# Changes to a minibinder against 3-hydroxyacyl-ACP dehydratase

The target is 3-hydroxyacyl-ACP dehydratase from Terrimonas ferruginea.

Target sequence: MLSNDFFFLSAVQSAEAAVTAEVRFNADHAIFQGHFPGQPVVPGVCMLQLIKEIVEQQTVKTLFMQEAPLCKFLSVIDPLKTPKVTAQVHYTNDEARYQVNATLSEGETTFLKLKAVLVPEN

Starting binder sequence: MEAYAFVFERDTEAAVLYKEDGPDLDVEVEVLYGDKLIIINFRAKGKLTKKRLKRIARRAYRKAKRIFEQ

Folding the sequences together gives this model.
């Protein structure tokens, strides 16, 4: 779990299975020591995990990312230069499968564009 | 940059990121086990099919499991 450790959410606004949140990264996190020394970069897998955790918090479910048919890392996030990004997450429930469309962005820069399928742990 | 995501267990996910580097592909496998990250870099030839991507991710997951569960 990365929430309240690797990243922090604020200004969470949700309506009809859509969520907008401000994401602030913990630039002192041990992950950045290895990724990369002298030049911290938010790992792609950490961006996927934070989207999943946002949906888990909204649905109050434990979910697994079964697949990500669209996953594009369009720009690098340097947490020292861009300490905050906006997450926009839309999810729909279709027979206990969550179809998720999400972006991470700041201003006009898009860092992540994701389409994923999340499934409950049962 | 293109990526493929896998989830193996509750707190373990893998992403396989790849980009062209001349005639080859630079591949980075990122495995998140809880809040711990393992990165494996290698070069690949040819096309990374979904089948190859799944195999690459599965091997990286097994490696991460051995490292963190010892």
């Amino acid at each position: 779990m990365l929430s309240n450790d690797f990243f922090f959410l604020s200004a969470v606004q949700s309506a009809e299975a859509a969520v907008t949140a401000e994401v602030r990264f913990n630039a002192d996190h041990a992950i950045f020591q290895g990724h990369f020394p002298g030049q911290p970069v938010v790992p792609g897998v950490c961006m996927l995990q934070l989207i999943k955790e946002i949906v888990e918090q909204q649905t109050v479910k434990t979910l697994f990312m079964q697949e990500a048919p669209l996953c594009k890392f369009l720009s690098v996030i340097d947490p020292l230069k861009t300490p905050k990004v906006t997450a926009q997450v839309h999810y729909t429930n279709d027979e206990a499968r969550y179809q998720v469309n999400a972006t991470l962005s700041e201003g006009e820069t898009t860092f992540l564009k994701l389409k994923a399928v999340l499934v409950p742990e049962n | 940059m293109e990526a493929y995501a896998f989830v193996f267990e509750r707190d373990t996910e893998a992403a396989v990121l790849y980009k062209e580097d001349g005639p080859d592909l630079d591949v980075e496998v990122e495995v998140l086990y809880g809040d711990k990250l393992i990165i494996i870099n290698f070069r690949a030839k040819g096309k990374l099919t979904k089948k190859r991507l799944k195999r690459i991710a599965r091997r990286a997951y097994r490696k991460a499991k051995r490292i963190f569960e010892q």

All structures and outcomes here are computational predictions, and none comes from an assay.

## Round 1: L to V at position 32

The variant with L to V at position 32 is predicted to have much lower affinity. From the binder's third strand, L32 rests against target L2, V45 and Q49, whereas the valine variant cannot be placed reliably. The shorter, β-branched side chain may fail to reach this patch. The starting design stays.

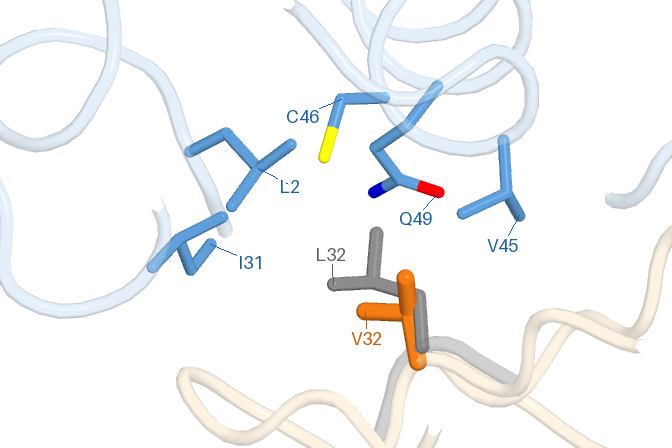
L to V at position 32 near target L2, V45 and Q49, with the old side chain gray, the new one orange and target residues blue. These views use one predicted model apiece and draw its polar contacts as dashes; the text follows the consensus of the predictions, so the two can differ.

## Round 2: L to N at position 37

Modeled next is L to N at position 37, which appears to impair binding severely. L37, on the fourth strand, lies against target I31, H35 and P43, and with asparagine no dependable complex emerges. A polar amide probably suits this largely nonpolar surface poorly. The change is dropped.

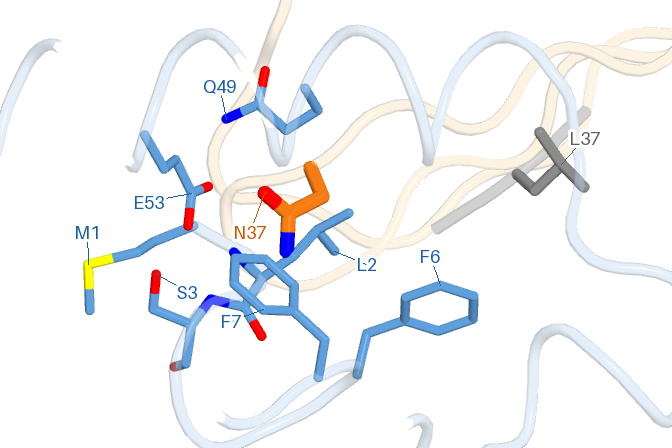
L to N at position 37, overlaid on the earlier pose, with target M1, L2, F6, F7 and Q49.

## Round 3: A to G at position 3

For predicted binding, A to G at position 3 is beneficial. In the binder's N-terminal loop, A3 touches target F73, while G3 makes a main-chain hydrogen bond with target C71. Glycine's flexibility may let the backbone approach this target strand. Although binder R10 loses contact with target F64, the variant becomes the best design so far.

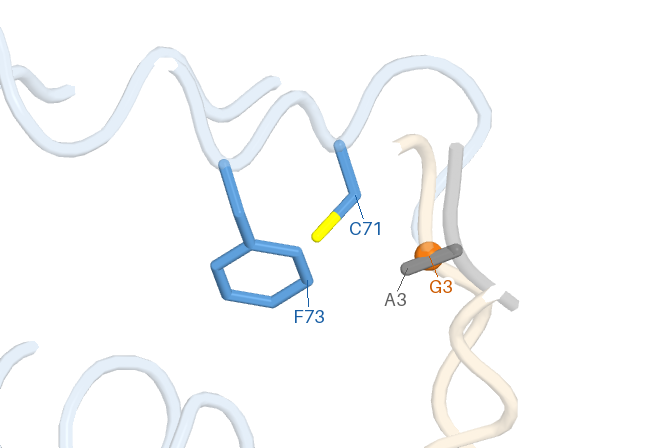
A to G at position 3, with target C71 and F73.

## Round 4: E to D at position 13

With E to D at position 13, the computed strength of binding shrinks sharply. E13, on the second strand, forms a salt bridge with target K52 in the starting design and now lies against target Q49. The aspartate variant has no well-defined placement. Its charge sits closer to the backbone, where it may be harder to pair or keep solvated. E13 stays.

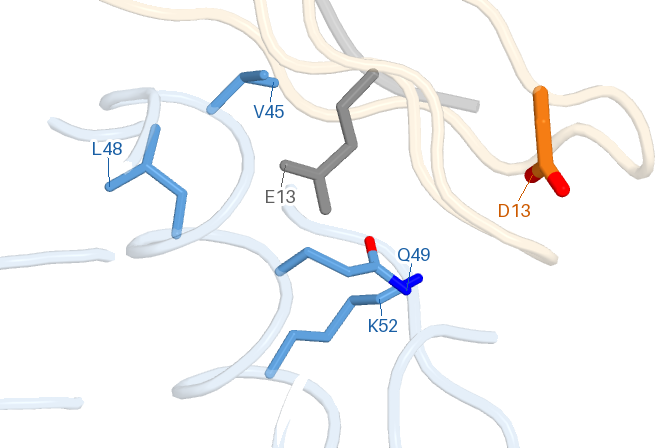
E to D at position 13, overlaid on the earlier pose, with target V45, L48, Q49 and K52.

## Round 5: D to Q at position 35

Should the binder carry D to Q at position 35, its affinity is expected to fall steeply. Loop residue D35 sits near the like charge of target D5, so a neutral residue might seem helpful, yet the variant finds no reliable binding mode. The contacts do not explain this, though aspartate may help shape the binder's turn. D35 is retained.

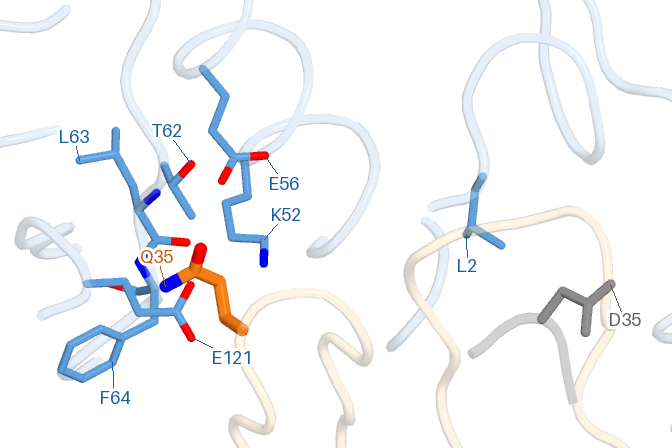
D to Q at position 35, overlaid on the earlier pose, with target L2, K52, E56 and F64.

## Round 6: A to H at position 5, E to K at 13, L to I at 32

Predicted affinity following A to H at position 5, E to K at 13 and L to I at 32 turns out far lower. Beforehand, binder A5 grazes target L48, M65 and A68, E13 meets Q49, and L32 meets L2, V45 and Q49. Afterward the complex is too uncertain to read. Isoleucine is β-branched like the valine of round 1, but no single change can be blamed. None is kept.

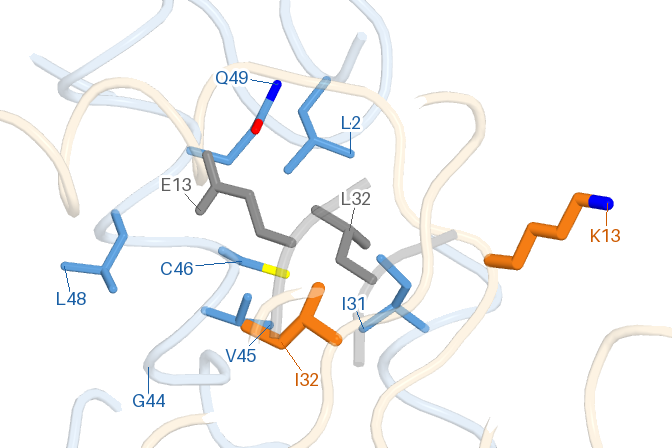
L to I at position 32 and E to K at 13, overlaid on the earlier pose, with target L2, V45, L48 and Q49.

## Round 7: E to T at position 13, E to D at 30, D to K at 35

The combination of E to T at position 13, E to D at 30 and D to K at 35 is computed to be strongly affinity-lowering. E30, on the third strand, lies against target P43 and V45 and hydrogen-bonds to the backbone of G44 and V45. Shortening it could strain that fit, but the contact of binder E13 and the charge at 35 are altered too. No trustworthy complex results, and the set is discarded.

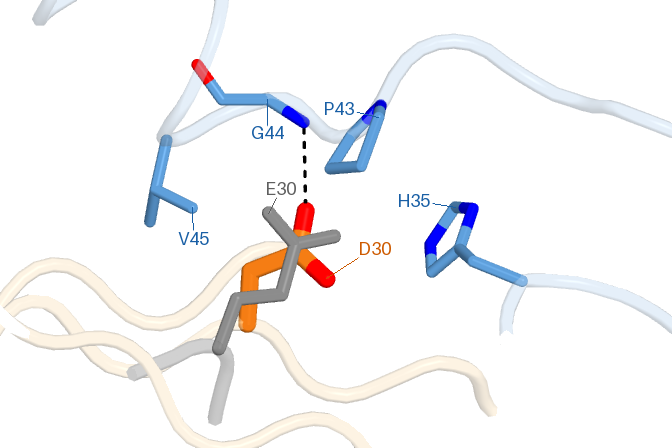
E to D at position 30, with target H35, P43, G44 and V45.

## Round 8: E to L at position 13

What is modeled here is E to L at position 13, and it appears to enhance binding. Where glutamate meets target Q49, leucine also reaches L48 and M65, suggesting that this site favors a nonpolar side chain over a charge.

The binder also shifts. Its A5 now meets target C71 and its E28 meets H35, while its L32 leaves L2, its L37 leaves H35 and its D35 moves away from D5. With G3 and L13, this is the best design so far.

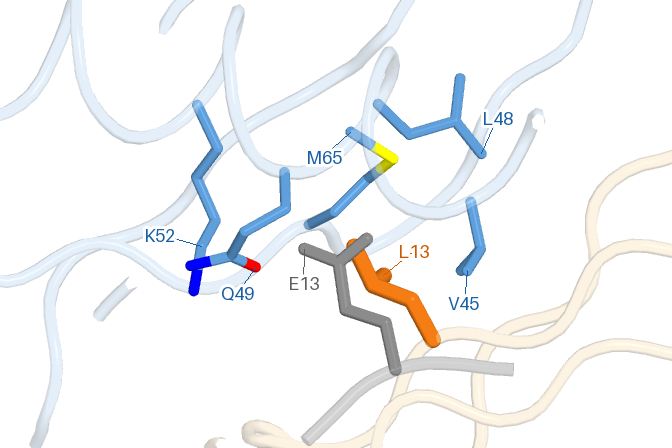
E to L at position 13, with target V45, L48, Q49, K52 and M65.

## Round 9: G to A at position 3, A to L at 5, L to R at 37

For modeled binding, G to A at position 3 with A to L at 5 and L to R at 37 is very harmful. Before these changes, binder G3 brushes target C71 and F73, A5 touches C71, and L37 covers I31 and P43. The variant cannot be positioned with confidence. Undoing round 3 and putting a charge on a nonpolar patch are both plausible causes, and the effect of L5 cannot be separated. All are set aside.

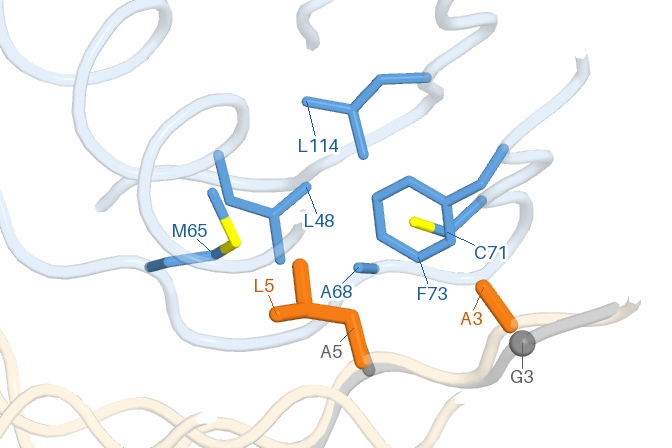
A to L at position 5 and G to A at 3, overlaid on the earlier pose, with target L48, M65, C71 and F73.

## Round 10: A to I at position 5, V to L at 7, L to N at 37

With A to I at position 5, V to L at 7 and L to N at 37, the predicted strength of binding shrinks greatly. Binder A5 touches target C71, V7 touches M65, and L37 covers I31 and P43, but the variant's contacts cannot be established. N37 alone has a similar effect in round 2, so little can be inferred about the other changes. None is carried forward.

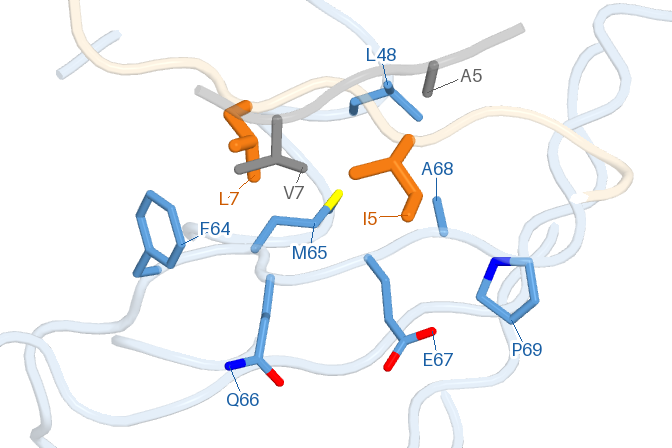
V to L at position 7 and A to I at 5, with target L48, F64, M65 and A68.

## Round 11: V to A at position 16

If the binder carries V to A at position 16, its affinity is predicted to fall. Neither residue contacts the target consistently, yet the binder moves. Its M1 and G3 gain main-chain hydrogen bonds with target F73 and C71, and its L13 reaches V45, while its A5, A15 and E28 lose C71, F73 and H35, respectively. The effect is probably indirect, as valine favors strands more than alanine does. V16 stays.

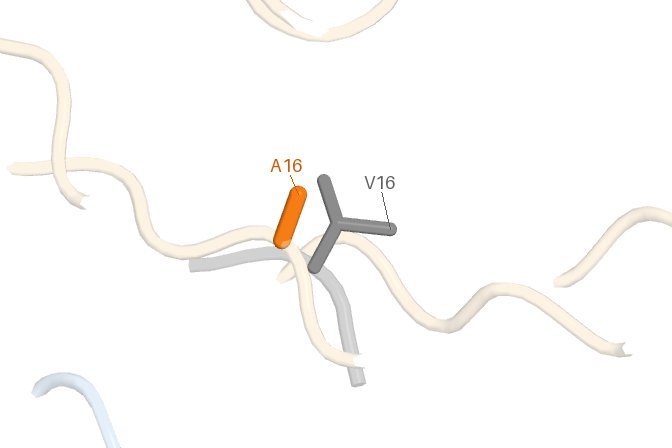
V to A at position 16, with no target residue near enough to draw.

## Round 12: A to M at position 15

Computed affinity following A to M at position 15 turns out lower. A15, on the second strand, touches target V45 and F73, and methionine adds G44 and L48. The binder shifts, gaining the same contacts as in round 11 but losing those of its A5 with target C71 and its E28 with H35. The long side chain may fit only by displacing its neighbors. The change is rejected.

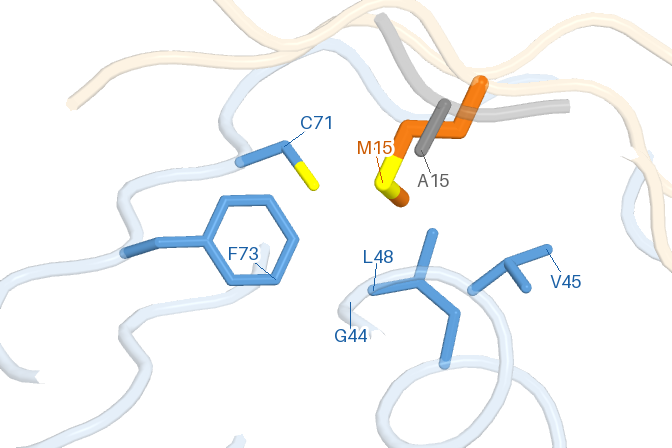
A to M at position 15, with target G44, V45, L48, C71 and F73.

## Round 13: A to V at position 5

The variant with A to V at position 5 is predicted to be roughly affinity-preserving. On the first strand, valine keeps alanine's contact with target C71 and adds L48 and A68. Binder M1 and G3 gain their main-chain hydrogen bonds, but binder A15 loses target F73, so gains and losses may cancel. The round 8 design remains the best so far.

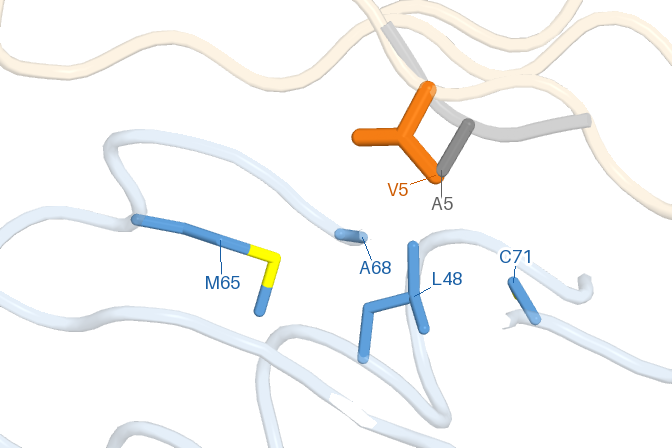
A to V at position 5, with target L48, M65, A68 and C71.

## Round 14: N to H at position 41

The next model has N to H at position 41, which appears to impair binding. N41, on the fourth strand, only skims target F36, whereas histidine settles against it. Binder L13 gains target V45, but binder A5, A15 and E28 lose their contacts as in round 11, and D35 again nears target D5. These costs may outweigh the new ring contact. N41 is kept.

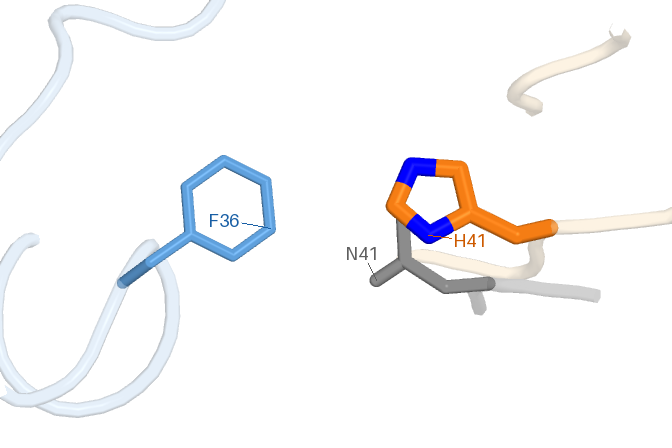
N to H at position 41, with target F36.

## Round 15: E to D at position 30

For predicted binding, E to D at position 30 is highly harmful. Aspartate still touches target V45 and hydrogen-bonds to the backbone of G44 and V45, but it loses P43. Glutamate's extra methylene probably lets it cover the proline while reaching the helix backbone comfortably. This change could by itself account for round 7. E30 stays.

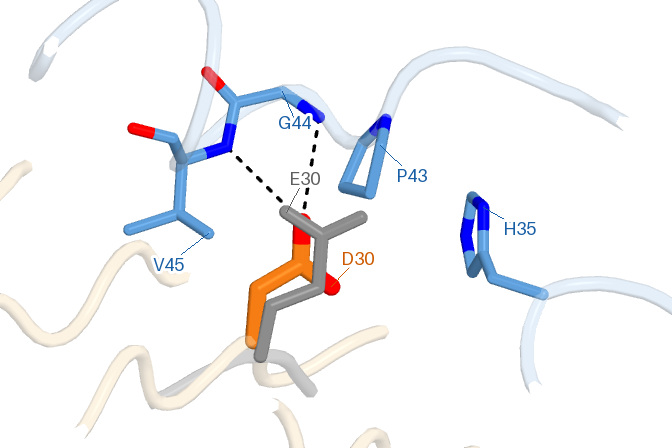
E to D at position 30, with target H35, P43, G44 and V45.

## Round 16: A to L at position 5, V to I at 7, A to L at 15

With A to L at position 5, V to I at 7 and A to L at 15, the modeled strength of binding grows greatly. Binder L5 trades target C71 for L48, M65, E67 and A68, and L15 adds G44 to V45 and F73. Binder I7 only grazes target M65 and Q66, where V7 rested on M65.

Binder M1 and G3 gain main-chain hydrogen bonds with target F73 and C71, and R10 bonds to the backbone of E121, while L13 gives up L48 and Q49. The new leucines plausibly fill the nonpolar surface together, with L15 more compact than the methionine of round 12, but no change is isolated. All three enter the best design so far.

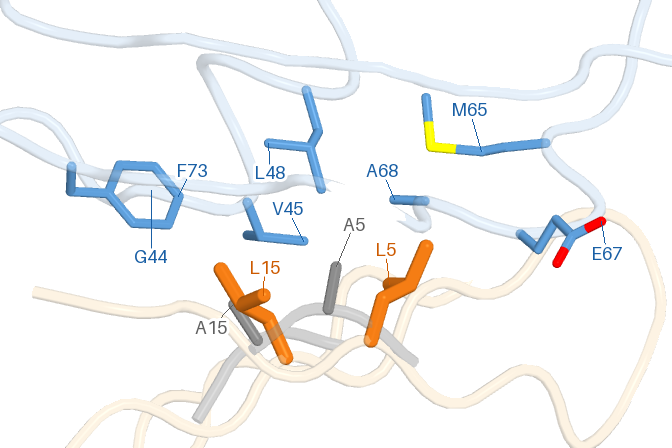
A to L at positions 5 and 15, with target G44, V45, L48, M65, A68 and F73.

## Round 17: L to V at position 5, E to R at 20, E to Q at 30

Should the binder carry L to V at position 5, E to R at 20 and E to Q at 30, its affinity is expected to drop heavily. V5 keeps target L48 and A68 but loses M65 and E67. Q30 keeps the backbone hydrogen bonds but loses target P43 and the charge that may strengthen them. Position 20 has no stable contact either way.

Binder M1 and G3 lose their hydrogen bonds, while I7 gains target F64 and M65, and R10 moves from F64 to T62. The causes cannot be separated, and the set is discarded.

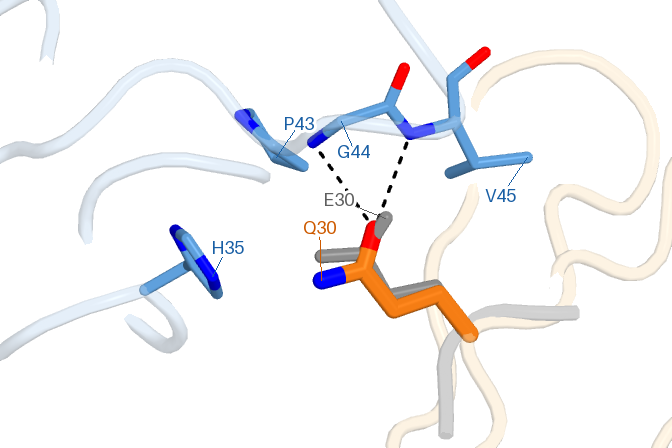
E to Q at position 30, with target H35, P43, G44 and V45.

## The resulting design

The best design overall comes from round 16 and differs from the start by G3, L5, I7, L13 and L15. Its interface is modeled with confidence, and its predicted binding is far stronger than the starting design's.

Final binder sequence: MEGYLFIFERDTLALVLYKEDGPDLDVEVEVLYGDKLIIINFRAKGKLTKKRLKRIARRAYRKAKRIFEQ

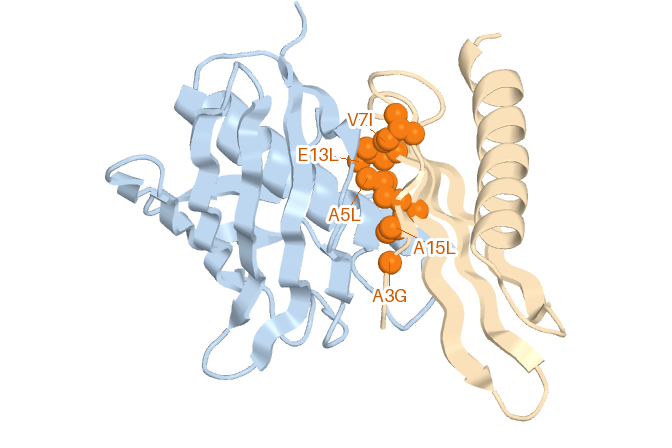
The whole final complex, with the target pale blue, the binder pale orange and the side chains that differ from the start as orange spheres.

## What this target wants from a binder

The predictions favor nonpolar side chains across target V45, L48, M65, A68 and F73, supplied by binder L5, L13, L15 and L17. Leucine at 13 helps on its own, while the leucines at 5 and 15 are supported only as part of a combination. Glycine at 3 suits the main-chain pairing with the target strand at C71 and F73.

They also favor glutamate at 30 for the backbone of target G44 and V45, leucine at 32 against V45 and Q49, and leucine at 37 against I31 and P43. Binder V16 and D35 are best retained, although neither makes an evident favorable contact.

The predictions disfavor shortening the side chains at 30 and 32, aspartate at 13 and a polar residue at 37. Extra contact is not enough by itself, since methionine at 15 and histidine at 41 each touch more of the target yet lower predicted affinity.